Client: My target is a response regulatory domain-containing protein from Alphaproteobacteria, possibly just one domain of it: MNNSLGHRARILIVEDEPLIALDLEGMLLEADFEVVDIAGTIERALAFIELGKLDAVLLDANLKGVSSAPVAVALAELGLPFLVLSGYAADQQPEAFRAGSYLQKPASPAQIIKLLNDILTEKQV

My starting design is a 91-residue minibinder: GKVRLTVLVTNKKTGSSAIMTIEKSDSSKDFDVDYKPHRDKKIRKFKKQFLLGLEKYKSKTITLKEMMQVFLDIKKLFEKENPLYYKLEAN

Predicted starting complex, target first:
């Protein structure tokens, strides 16, 4: 499914709630993704994006009450695909999130996996 | 005050290990949790059940004794499923 890269797709999870992060981790691992890290803060996410190797980012729009838009800006500048998860509709969110795909919560595992595979396929050529 | 517990969890069948550090201060609503992704399903299940057991202490003060009791309760549930092994460090 996501093996067009010749390896498991390497996903960074940016999520501050530990139970939600664990659920996302399990979902991605069961769908044969690699989870390279879980970042609960903008600072940790930006540090990983600059130094790590990854194929896409699963990005919660809000981290402990702070917008994750700065992460989206950095991802867009690097041309890294990302999927934003938010409790709000896309038109209520910062412009920076438009560089990625957007999914309003609540989101099913199938929806998340499908969209991640879609953005990873678009990255190809 | 701040309470901190570090748990090293090992799957004895596979030899794989993970570390989880959990902190809670009296001034915070939430636990500060640090761990790395891990492919072992039994280790992830333990992590989830432990965090769920701590949910009732969000927005509350927790003592080290209470945090340890949550850990022990979850460990007891997992003893029948073997083969998890644990090492603890508390402050």
């Amino acid at each position: 499914m996501n093996n067009s890269l010749g390896h498991r797709a390497r996903i960074l999870i940016v999520e501050d709630e530990p139970l939600i992060a664990l659920d996302l981790e399990g979902m991605l691992l069961e769908a044969d993704f690699e989870v390279v890290d879980i970042a609960g803060t903008i600072e940790r996410a930006l540090a990983f994006i600059e130094l790590g190797k990854l194929d896409a980012v699963l990005l919660d729009a809000n981290l402990k009450g702070v917008s994750s838009a700065p992460v989206a800006v950095a991802l867009a500048e690097l041309g890294l695909p990302f999927l934003v998860l938010s409790g709000y509709a896309a038109d209520q969110q910062p412009e920076a999130f438009r560089a990625g795909s957007y999914l309003q919560k609540p989101a099913s595992p199938a929806q998340i996996i499908k969209l991640l595979n879609d953005i990873l396929t678009e990255k190809q050529v | 005050g701040k309470v901190r517990l570090t748990v090293l969890v090992t799957n004895k069948k596979t030899g794989s290990s993970a570390i989880m550090t959990i902190e809670k201060s009296d001034s915070s609503k939430d636990f500060d949790v640090d761990y790395k992704p891990h492919r072992d399903k039994k280790i992830r299940k333990f992590k989830k059940q432990f965090l769920l057991g701590l949910e009732k202490y969000k927005s509350k003060t927790i003592t080290l004794k209470e945090m340890m009791q949550v850990f022990l309760d979850i460990k007891k549930l997992f003893e029948k499923e073997n083969p998890l092994y644990y090492k603890l460090e508390a402050n």

How does it sit?

Consultant: The structures and binding outcomes here are all computed predictions, not experimentally measured. The binder's first helix lies against the target's helical Pro18, Leu19 and Leu22. The strand and loop before that helix run past the target's Glu25, Leu29 and Val35 to Ile38. Salt bridges surround these nonpolar contacts, mostly joining binder lysines to target acids. Each round is compared with the template, the best design so far.

Client: The first round is L51W/K58D. Binder Leu51 rests on target Pro18 and Leu19, and binder Lys58 pairs with target Glu17.

Consultant: The pair is strongly disfavored by the calculation, and no reliable pose emerges. Tryptophan may be too bulky, and aspartate may repel target Glu17, but their effects can't be separated.

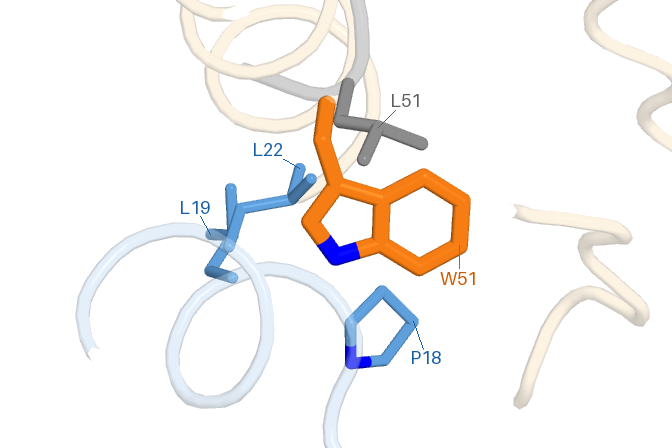
L51W near target Pro18, Leu19 and Leu22, with the old side chain gray, the new one orange and target residues blue. Each close-up shows one of several predicted models, with close polar atoms joined by dashes; a bond that most other predictions lack is treated as absent in the text.

Client: What about K41Y/K47D/K58H? In the binder's first helix, Lys41 pairs with target Glu30, Lys47 lies against target Leu22, and Lys58 pairs with target Glu17.

Consultant: That ranks far worse, with no dependable binding mode. Removing three positive charges and adding a negative one probably suits this acidic surface poorly.

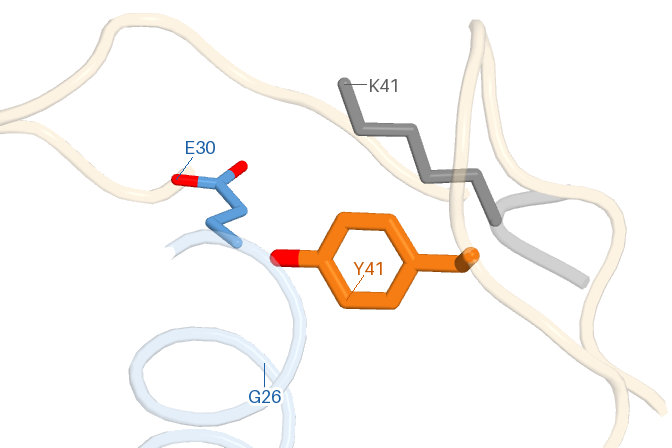
K41Y with target Gly26 and Glu30.

Client: Next is Y35K/R39H/K58E. Binder Tyr35 covers target Leu22 and Ile38. Binder Arg39 touches target Leu29 and hydrogen-bonds to the target's Phe33 backbone, while binder Lys58 has its salt bridge.

Consultant: The variant is predicted to bind much more weakly, and its placement is uncertain. Every change at binder Lys58 so far accompanies a large drop, but always alongside other mutations, so its importance is only suggested.

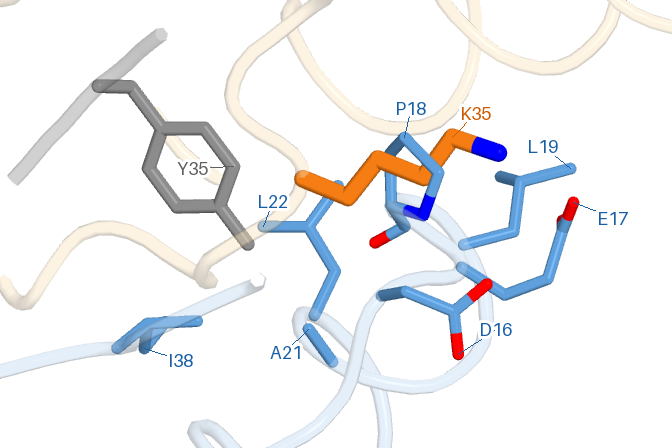
Y35K laid onto the earlier design's pose, near target Pro18, Leu22 and Ile38.

Client: And D34Y/P37Y? Binder Asp34, on a strand, pairs with target Arg44. Binder Pro37, in the loop, nestles against target Glu25, Val35, Asp37 and Ile38.

Consultant: These are expected to reduce affinity sharply, and the model finds no convincing fit. A salt bridge partner is gone, and tyrosine may not fit where the compact, rigid proline sits.

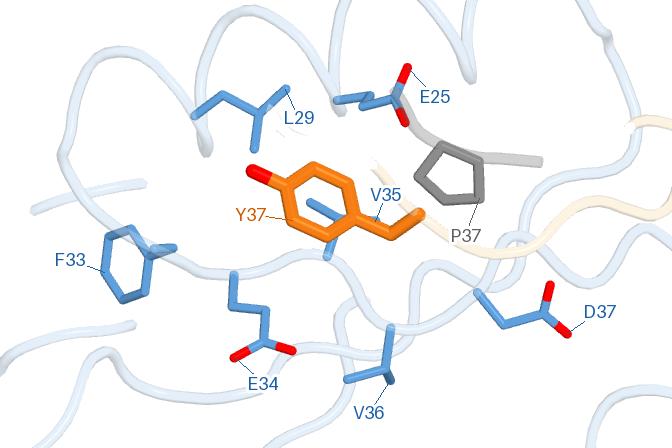
P37Y with target Glu25, Leu29, Val35 and Asp37.

Client: Round five is H38T alone. This binder loop histidine hydrogen-bonds through its backbone to target Glu25.

Consultant: It ranks better and becomes the template. Threonine keeps the backbone bond. Binder Arg44 gains a salt bridge to target Glu25 and a hydrogen bond to the target's Leu22 backbone, although binder Lys41 loses target Glu30. The smaller, branched side chain may help by settling the loop.

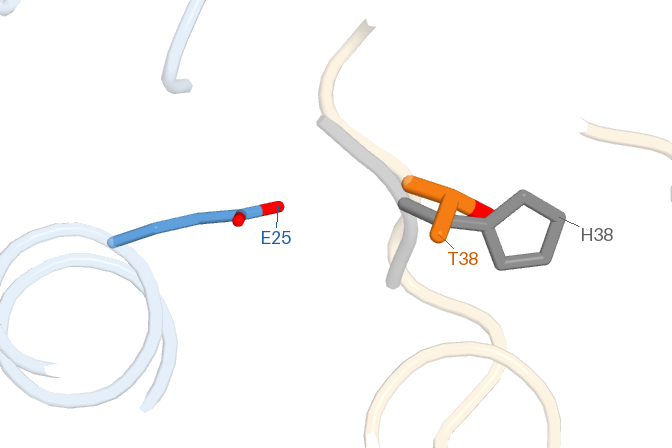
H38T beside target Glu25.

Client: Now K47L, replacing the binder lysine that lies against target Leu22.

Consultant: It is predicted to destabilize the complex. Leucine only grazes target Leu22. Binder Arg44 loses both new bonds, and binder Tyr35 trades a hydrogen bond with the target's Leu22 backbone for one with target Glu25. In this setting, a more hydrophobic residue seems to unsettle its neighbors without improving the packing.

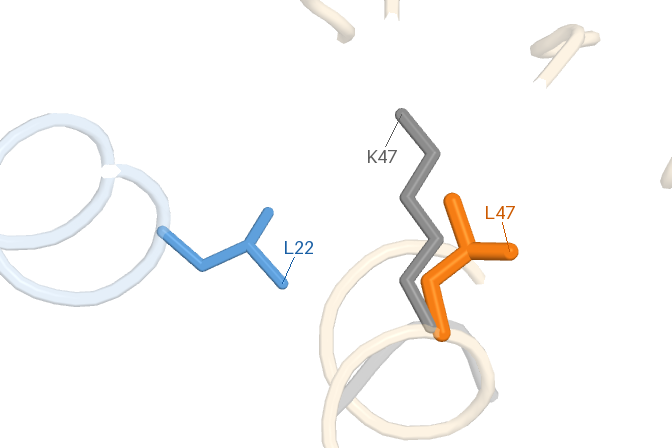
K47L beside target Leu22.

Client: What does K36E do? Binder Lys36 pairs with target Asp37 but also sits near the positive target Arg44.

Consultant: The ranking is essentially unchanged, so the template stays. Glutamate makes no lasting contact. Losing an attraction and a repulsion together may roughly cancel.

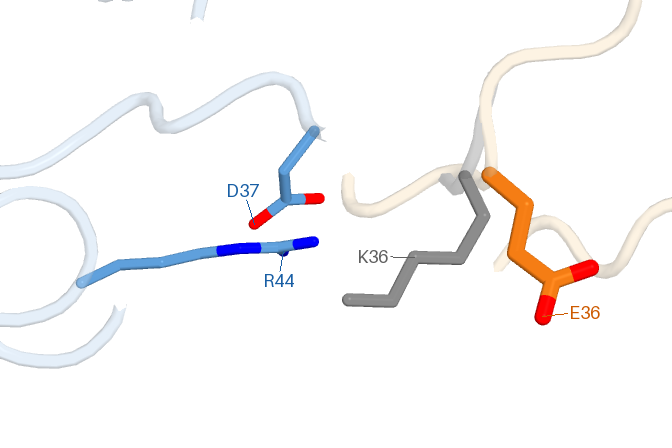
K36E with target Asp37 and Arg44.

Client: Then R44K/L51W. Binder Arg44 touches target Glu25 and Leu29 and has those bonds to target Glu25 and Leu22. Binder Leu51 still covers target Pro18 and Leu19.

Consultant: The calculation disfavors this heavily and gives no trustworthy pose. Lysine keeps the charge but lacks arginine's broad hydrogen-bonding group. Tryptophan at binder position 51 has now appeared in two large drops, so crowding is plausible, though not isolated.

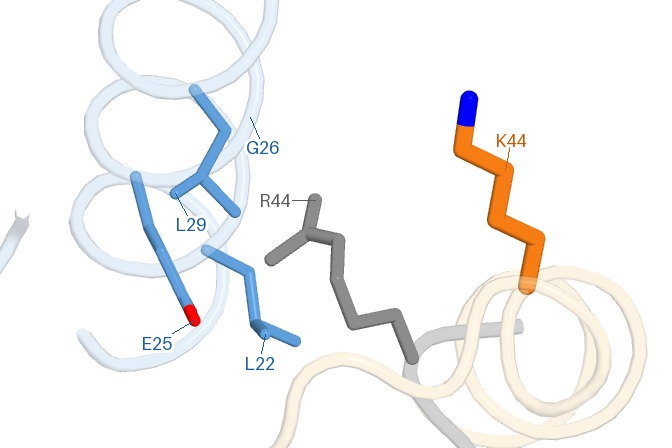
R44K laid onto the earlier design's pose, with target Leu22, Glu25, Gly26 and Leu29.

Client: How about R39L? Binder Arg39 touches target Leu29 and bonds to the target's Phe33 backbone, but it also lies against target Arg8, another positive charge.

Consultant: This single mutation is predicted to destabilize the complex severely, leaving its arrangement unresolved. Arginine's reach and hydrogen bonding apparently outweigh the nearby charge. Leucine offers neither, and the histidine of round three also lacks that reach.

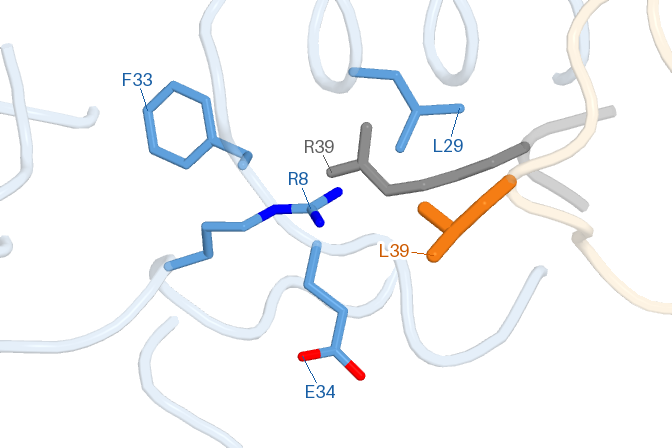
R39L with target Arg8, Leu29, Phe33 and Glu34.

Client: Round ten is Y35R/T61N. Binder Tyr35 contacts target Leu22 and Ile38 and bonds to that leucine's backbone. Binder Thr61 is in a loop off the interface.

Consultant: The pair is expected to enhance affinity, and both carry forward. Binder Arg35 keeps contact with target Leu22 and forms a salt bridge with target Glu25, as binder Arg44 gives up its bonds to those residues. Binder Arg39 gains a bond to the target's Leu29 backbone. Arginine's nonpolar stem and charged tip seem to suit a leucine beside an acid, but this round can't exclude a contribution from binder Asn61, which makes no steady contact.

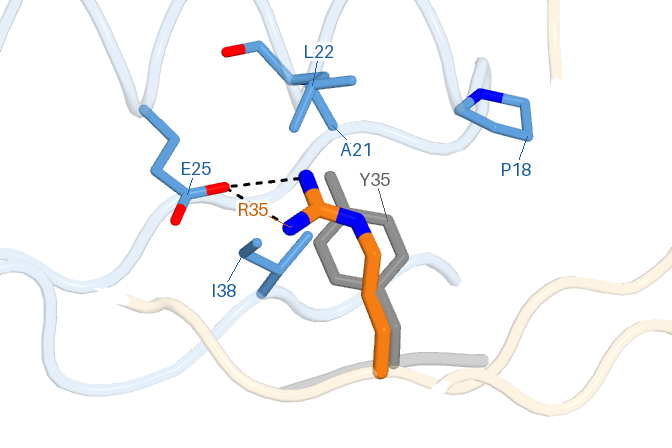
Y35R with target Pro18, Ala21, Leu22, Glu25 and Ile38.

Client: And D32N, where the binder's strand aspartate pairs with target Lys64?

Consultant: Predicted binding stays about level, and the template is kept. Asparagine only brushes target Lys64, so that salt bridge seems to contribute little.

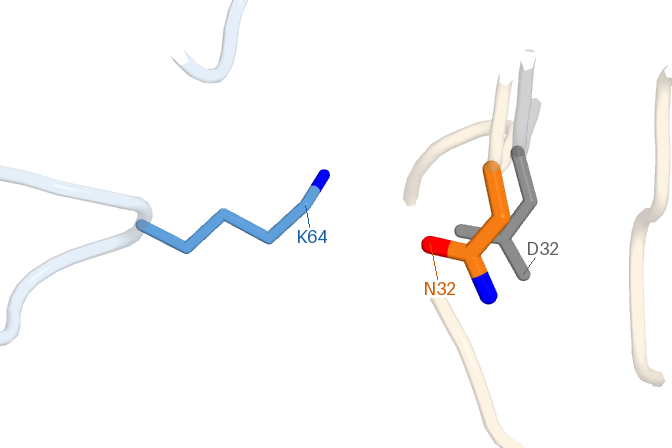
D32N beside target Lys64.

Client: Next comes K2T/K47L/S59E. Binder Lys2 and Ser59 have no persistent target contacts, and binder Lys47 lies against target Leu22.

Consultant: This combination is favored by the calculation and becomes the template. Binder Leu47 again only grazes target Leu22, and the other two stay off the interface. Binder Arg35 gains a backbone hydrogen bond to target Arg44, binder Pro37 shifts from target Glu25 toward Val36, and binder Arg39 loses its target Arg8 contact and Leu29 bond. K47L alone ranked worse on an earlier template, so its companions or the changed background may matter. The contacts don't settle which.

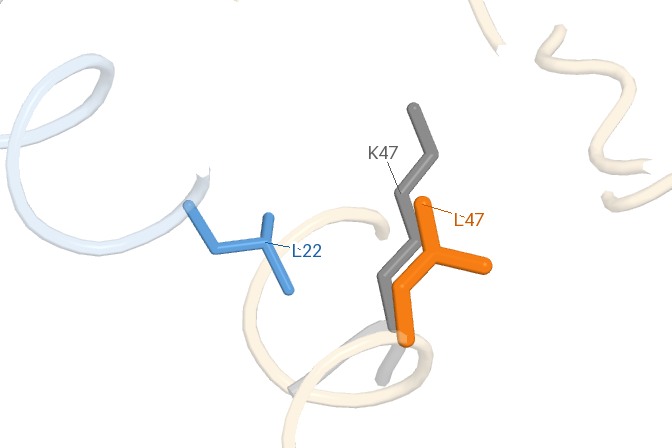
K47L next to target Leu22.

Client: What about K87E, on a binder strand away from the target?

Consultant: It ranks about the same and isn't kept. Neither residue engages the target, so the charge reversal probably goes unfelt.

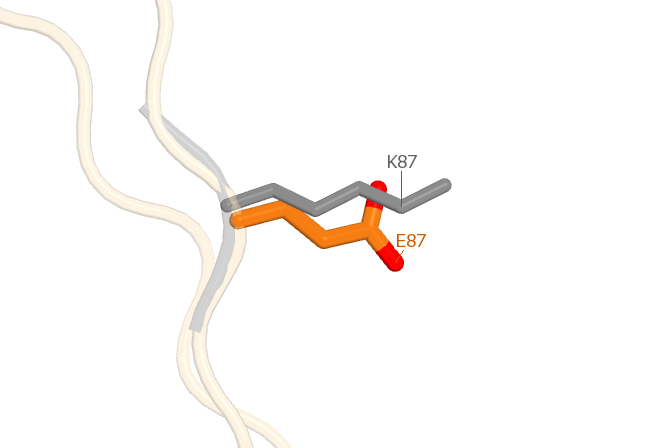
K87E, with no target residue close enough to draw.

Client: And K75I? That lysine, in the binder's second helix, also has no regular target contact.

Consultant: No real change in affinity is expected, so the template stands. Isoleucine stays off the interface. Binder Arg35 loses its backbone bond to target Arg44, which suggests that bond is dispensable.

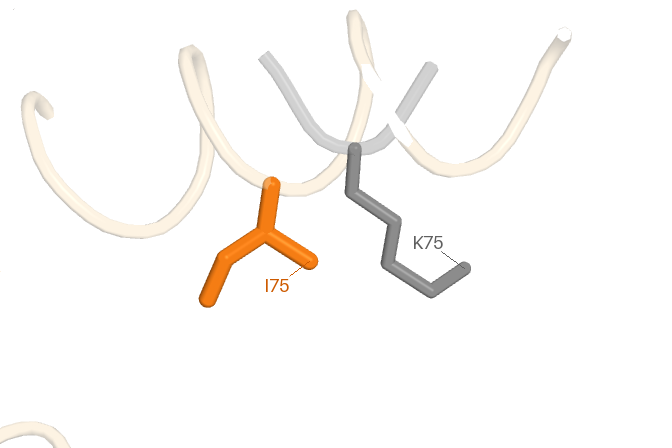
K75I, with the old binder laid onto the new pose and no target residue close enough to draw.

Client: Round fifteen is F31Y/R35Q/E55D. Binder Phe31 brushes target Lys64, and binder Glu55 rests against target Leu19. Binder Arg35 engages target Leu22, Glu25 and Arg44.

Consultant: That is predicted to bind more weakly. Binder Tyr31 and Asp55 keep the old contacts. Binder Gln35 turns toward target Pro18 and Ile38, bonding to the proline's backbone, while binder Pro37 loses target Val36 and Ile38. Binder Arg44 regains its bonds to target Leu22 and Glu25. Losing the charge at binder position 35 is a plausible cause, though three residues change.

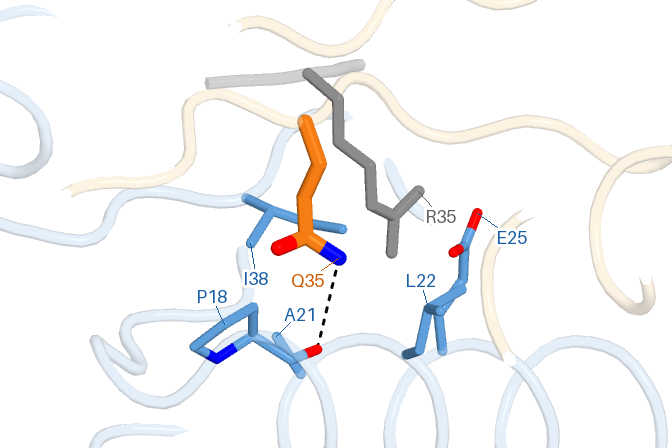
R35Q with target Pro18, Ala21, Leu22, Glu25 and Ile38.

Client: What about R35Y alone, restoring tyrosine where the binder's arginine touches target Leu22 and pairs with target Glu25?

Consultant: It ranks far worse. Tyrosine contacts target Leu22, Glu25 and Ile38 and hydrogen-bonds to that glutamate, but binder Pro37 loses target Val36 and binder Arg44 loses target Leu22. This isolates the value of binder Arg35 on this template. A neutral hydrogen bond apparently can't replace its salt bridge.

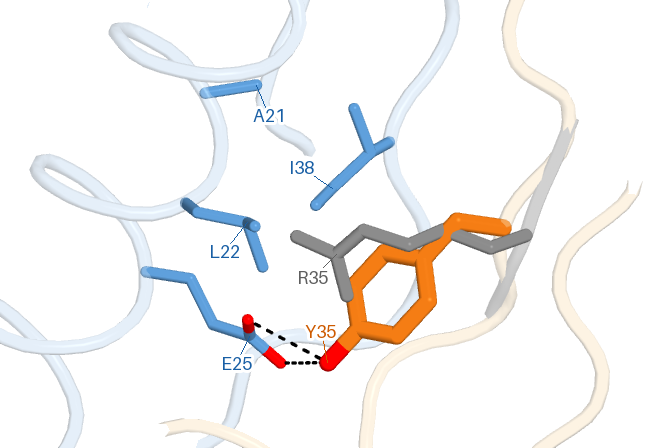
R35Y with target Ala21, Leu22, Glu25 and Ile38.

Client: Now V9I/I19L, in the binder's first two strands, both off the interface.

Consultant: The calculation shows no clear preference, and the template remains. These conservative swaps make no lasting target contacts and probably preserve the fold.

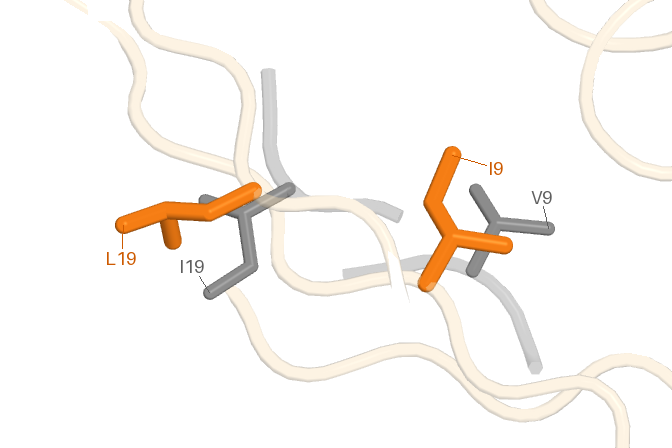
V9I/I19L, with no target residue close enough to draw.

Client: And D34F/P37M? Binder Asp34 pairs with target Arg44, and binder Pro37 lies along target Val35, Val36, Asp37 and Ile38.

Consultant: A large loss of affinity is expected. Phenylalanine hardly reaches target Arg44, and methionine touches target Glu25 instead of the proline's partners. Binder Lys36 also loses target Asp37, and new contacts from binder Arg35 and Arg39 don't compensate. As in round four, larger residues seem to disrupt this stretch, but the two positions only ever change together.

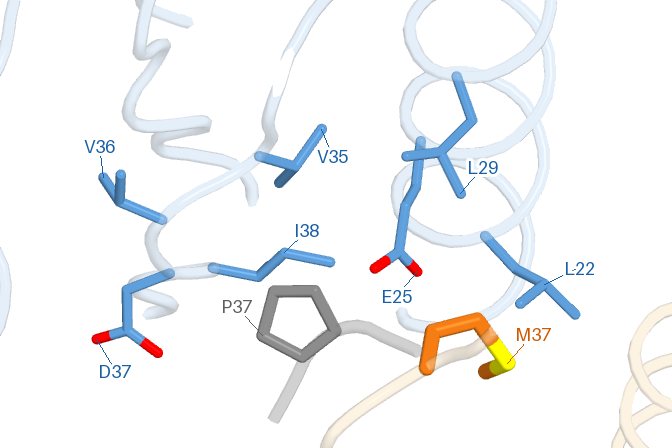
P37M with target Glu25, Val35, Val36, Asp37 and Ile38.

Client: Then R35Y/L47Q. Binder Arg35 engages target Leu22, Glu25 and Arg44, while binder Leu47 skims target Leu22.

Consultant: The pair is predicted to destabilize the complex greatly. Tyrosine contacts target Leu22 and Ile38 and bonds to the leucine's backbone, but leaves target Glu25. Glutamine remains marginal, and binder Arg44 again loses target Leu22. Given round sixteen, losing the arginine is probably enough to explain it.

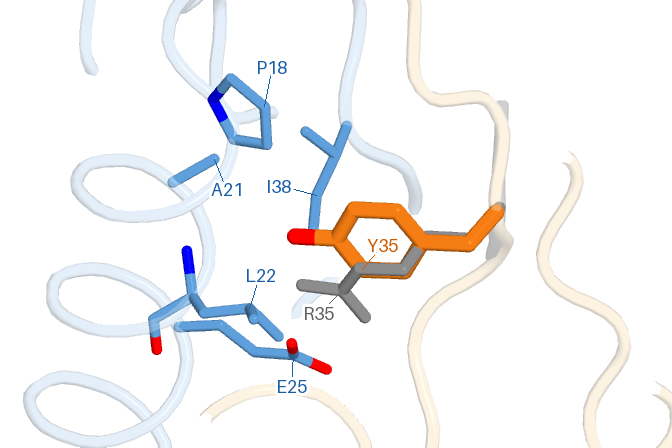
R35Y with target Pro18, Ala21, Leu22, Glu25 and Ile38.

Client: Which design is best overall?

Consultant: The template from round twelve, carrying K2T/Y35R/H38T/K47L/S59E/T61N. It ranks far better than the start, and its interface is confidently predicted.

Its sequence is: GTVRLTVLVTNKKTGSSAIMTIEKSDSSKDFDVDRKPTRDKKIRKFLKQFLLGLEKYKEKNITLKEMMQVFLDIKKLFEKENPLYYKLEAN

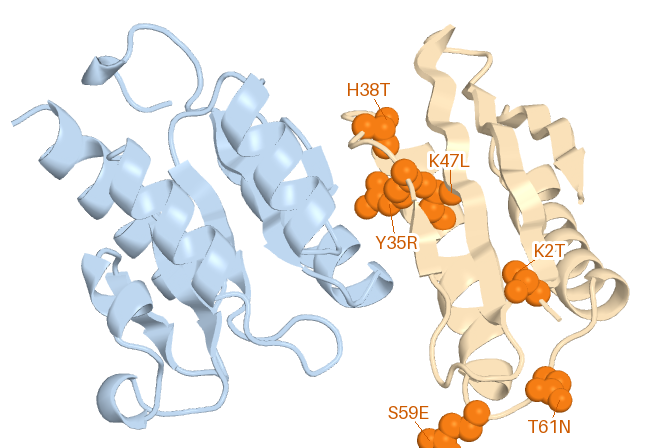
The whole final complex, with the target pale blue, the binder pale orange and side chains that differ from the start as orange spheres.

Client: So what does this target want from a binder?

Consultant: The predictions favor a well-fitted loop across the target's Leu22, Glu25 and Leu29. The clearest evidence is for arginine at binder position 35, touching target Leu22 while pairing with Glu25, arginine at binder position 39, reaching target Leu29, and threonine over histidine at binder position 38.

Evidence from combined mutations also favors keeping binder Asp34 against target Arg44, compact binder Pro37 against the target's Val35 to Ile38, and binder Leu51 over target Pro18 and Leu19. Likewise, it favors positive binder residues along the target's acidic face: Lys41 by target Glu30, Arg44 by target Glu25 and Lys58 by target Glu17.

The salt bridges from binder positions 32 and 36 look optional, and the preference at binder position 47 is unresolved. The predictions argue against tyrosine at binder position 35 and leucine at 39 and, less certainly, against bulky replacements at 34, 37 and 51 or acids facing the target's acids.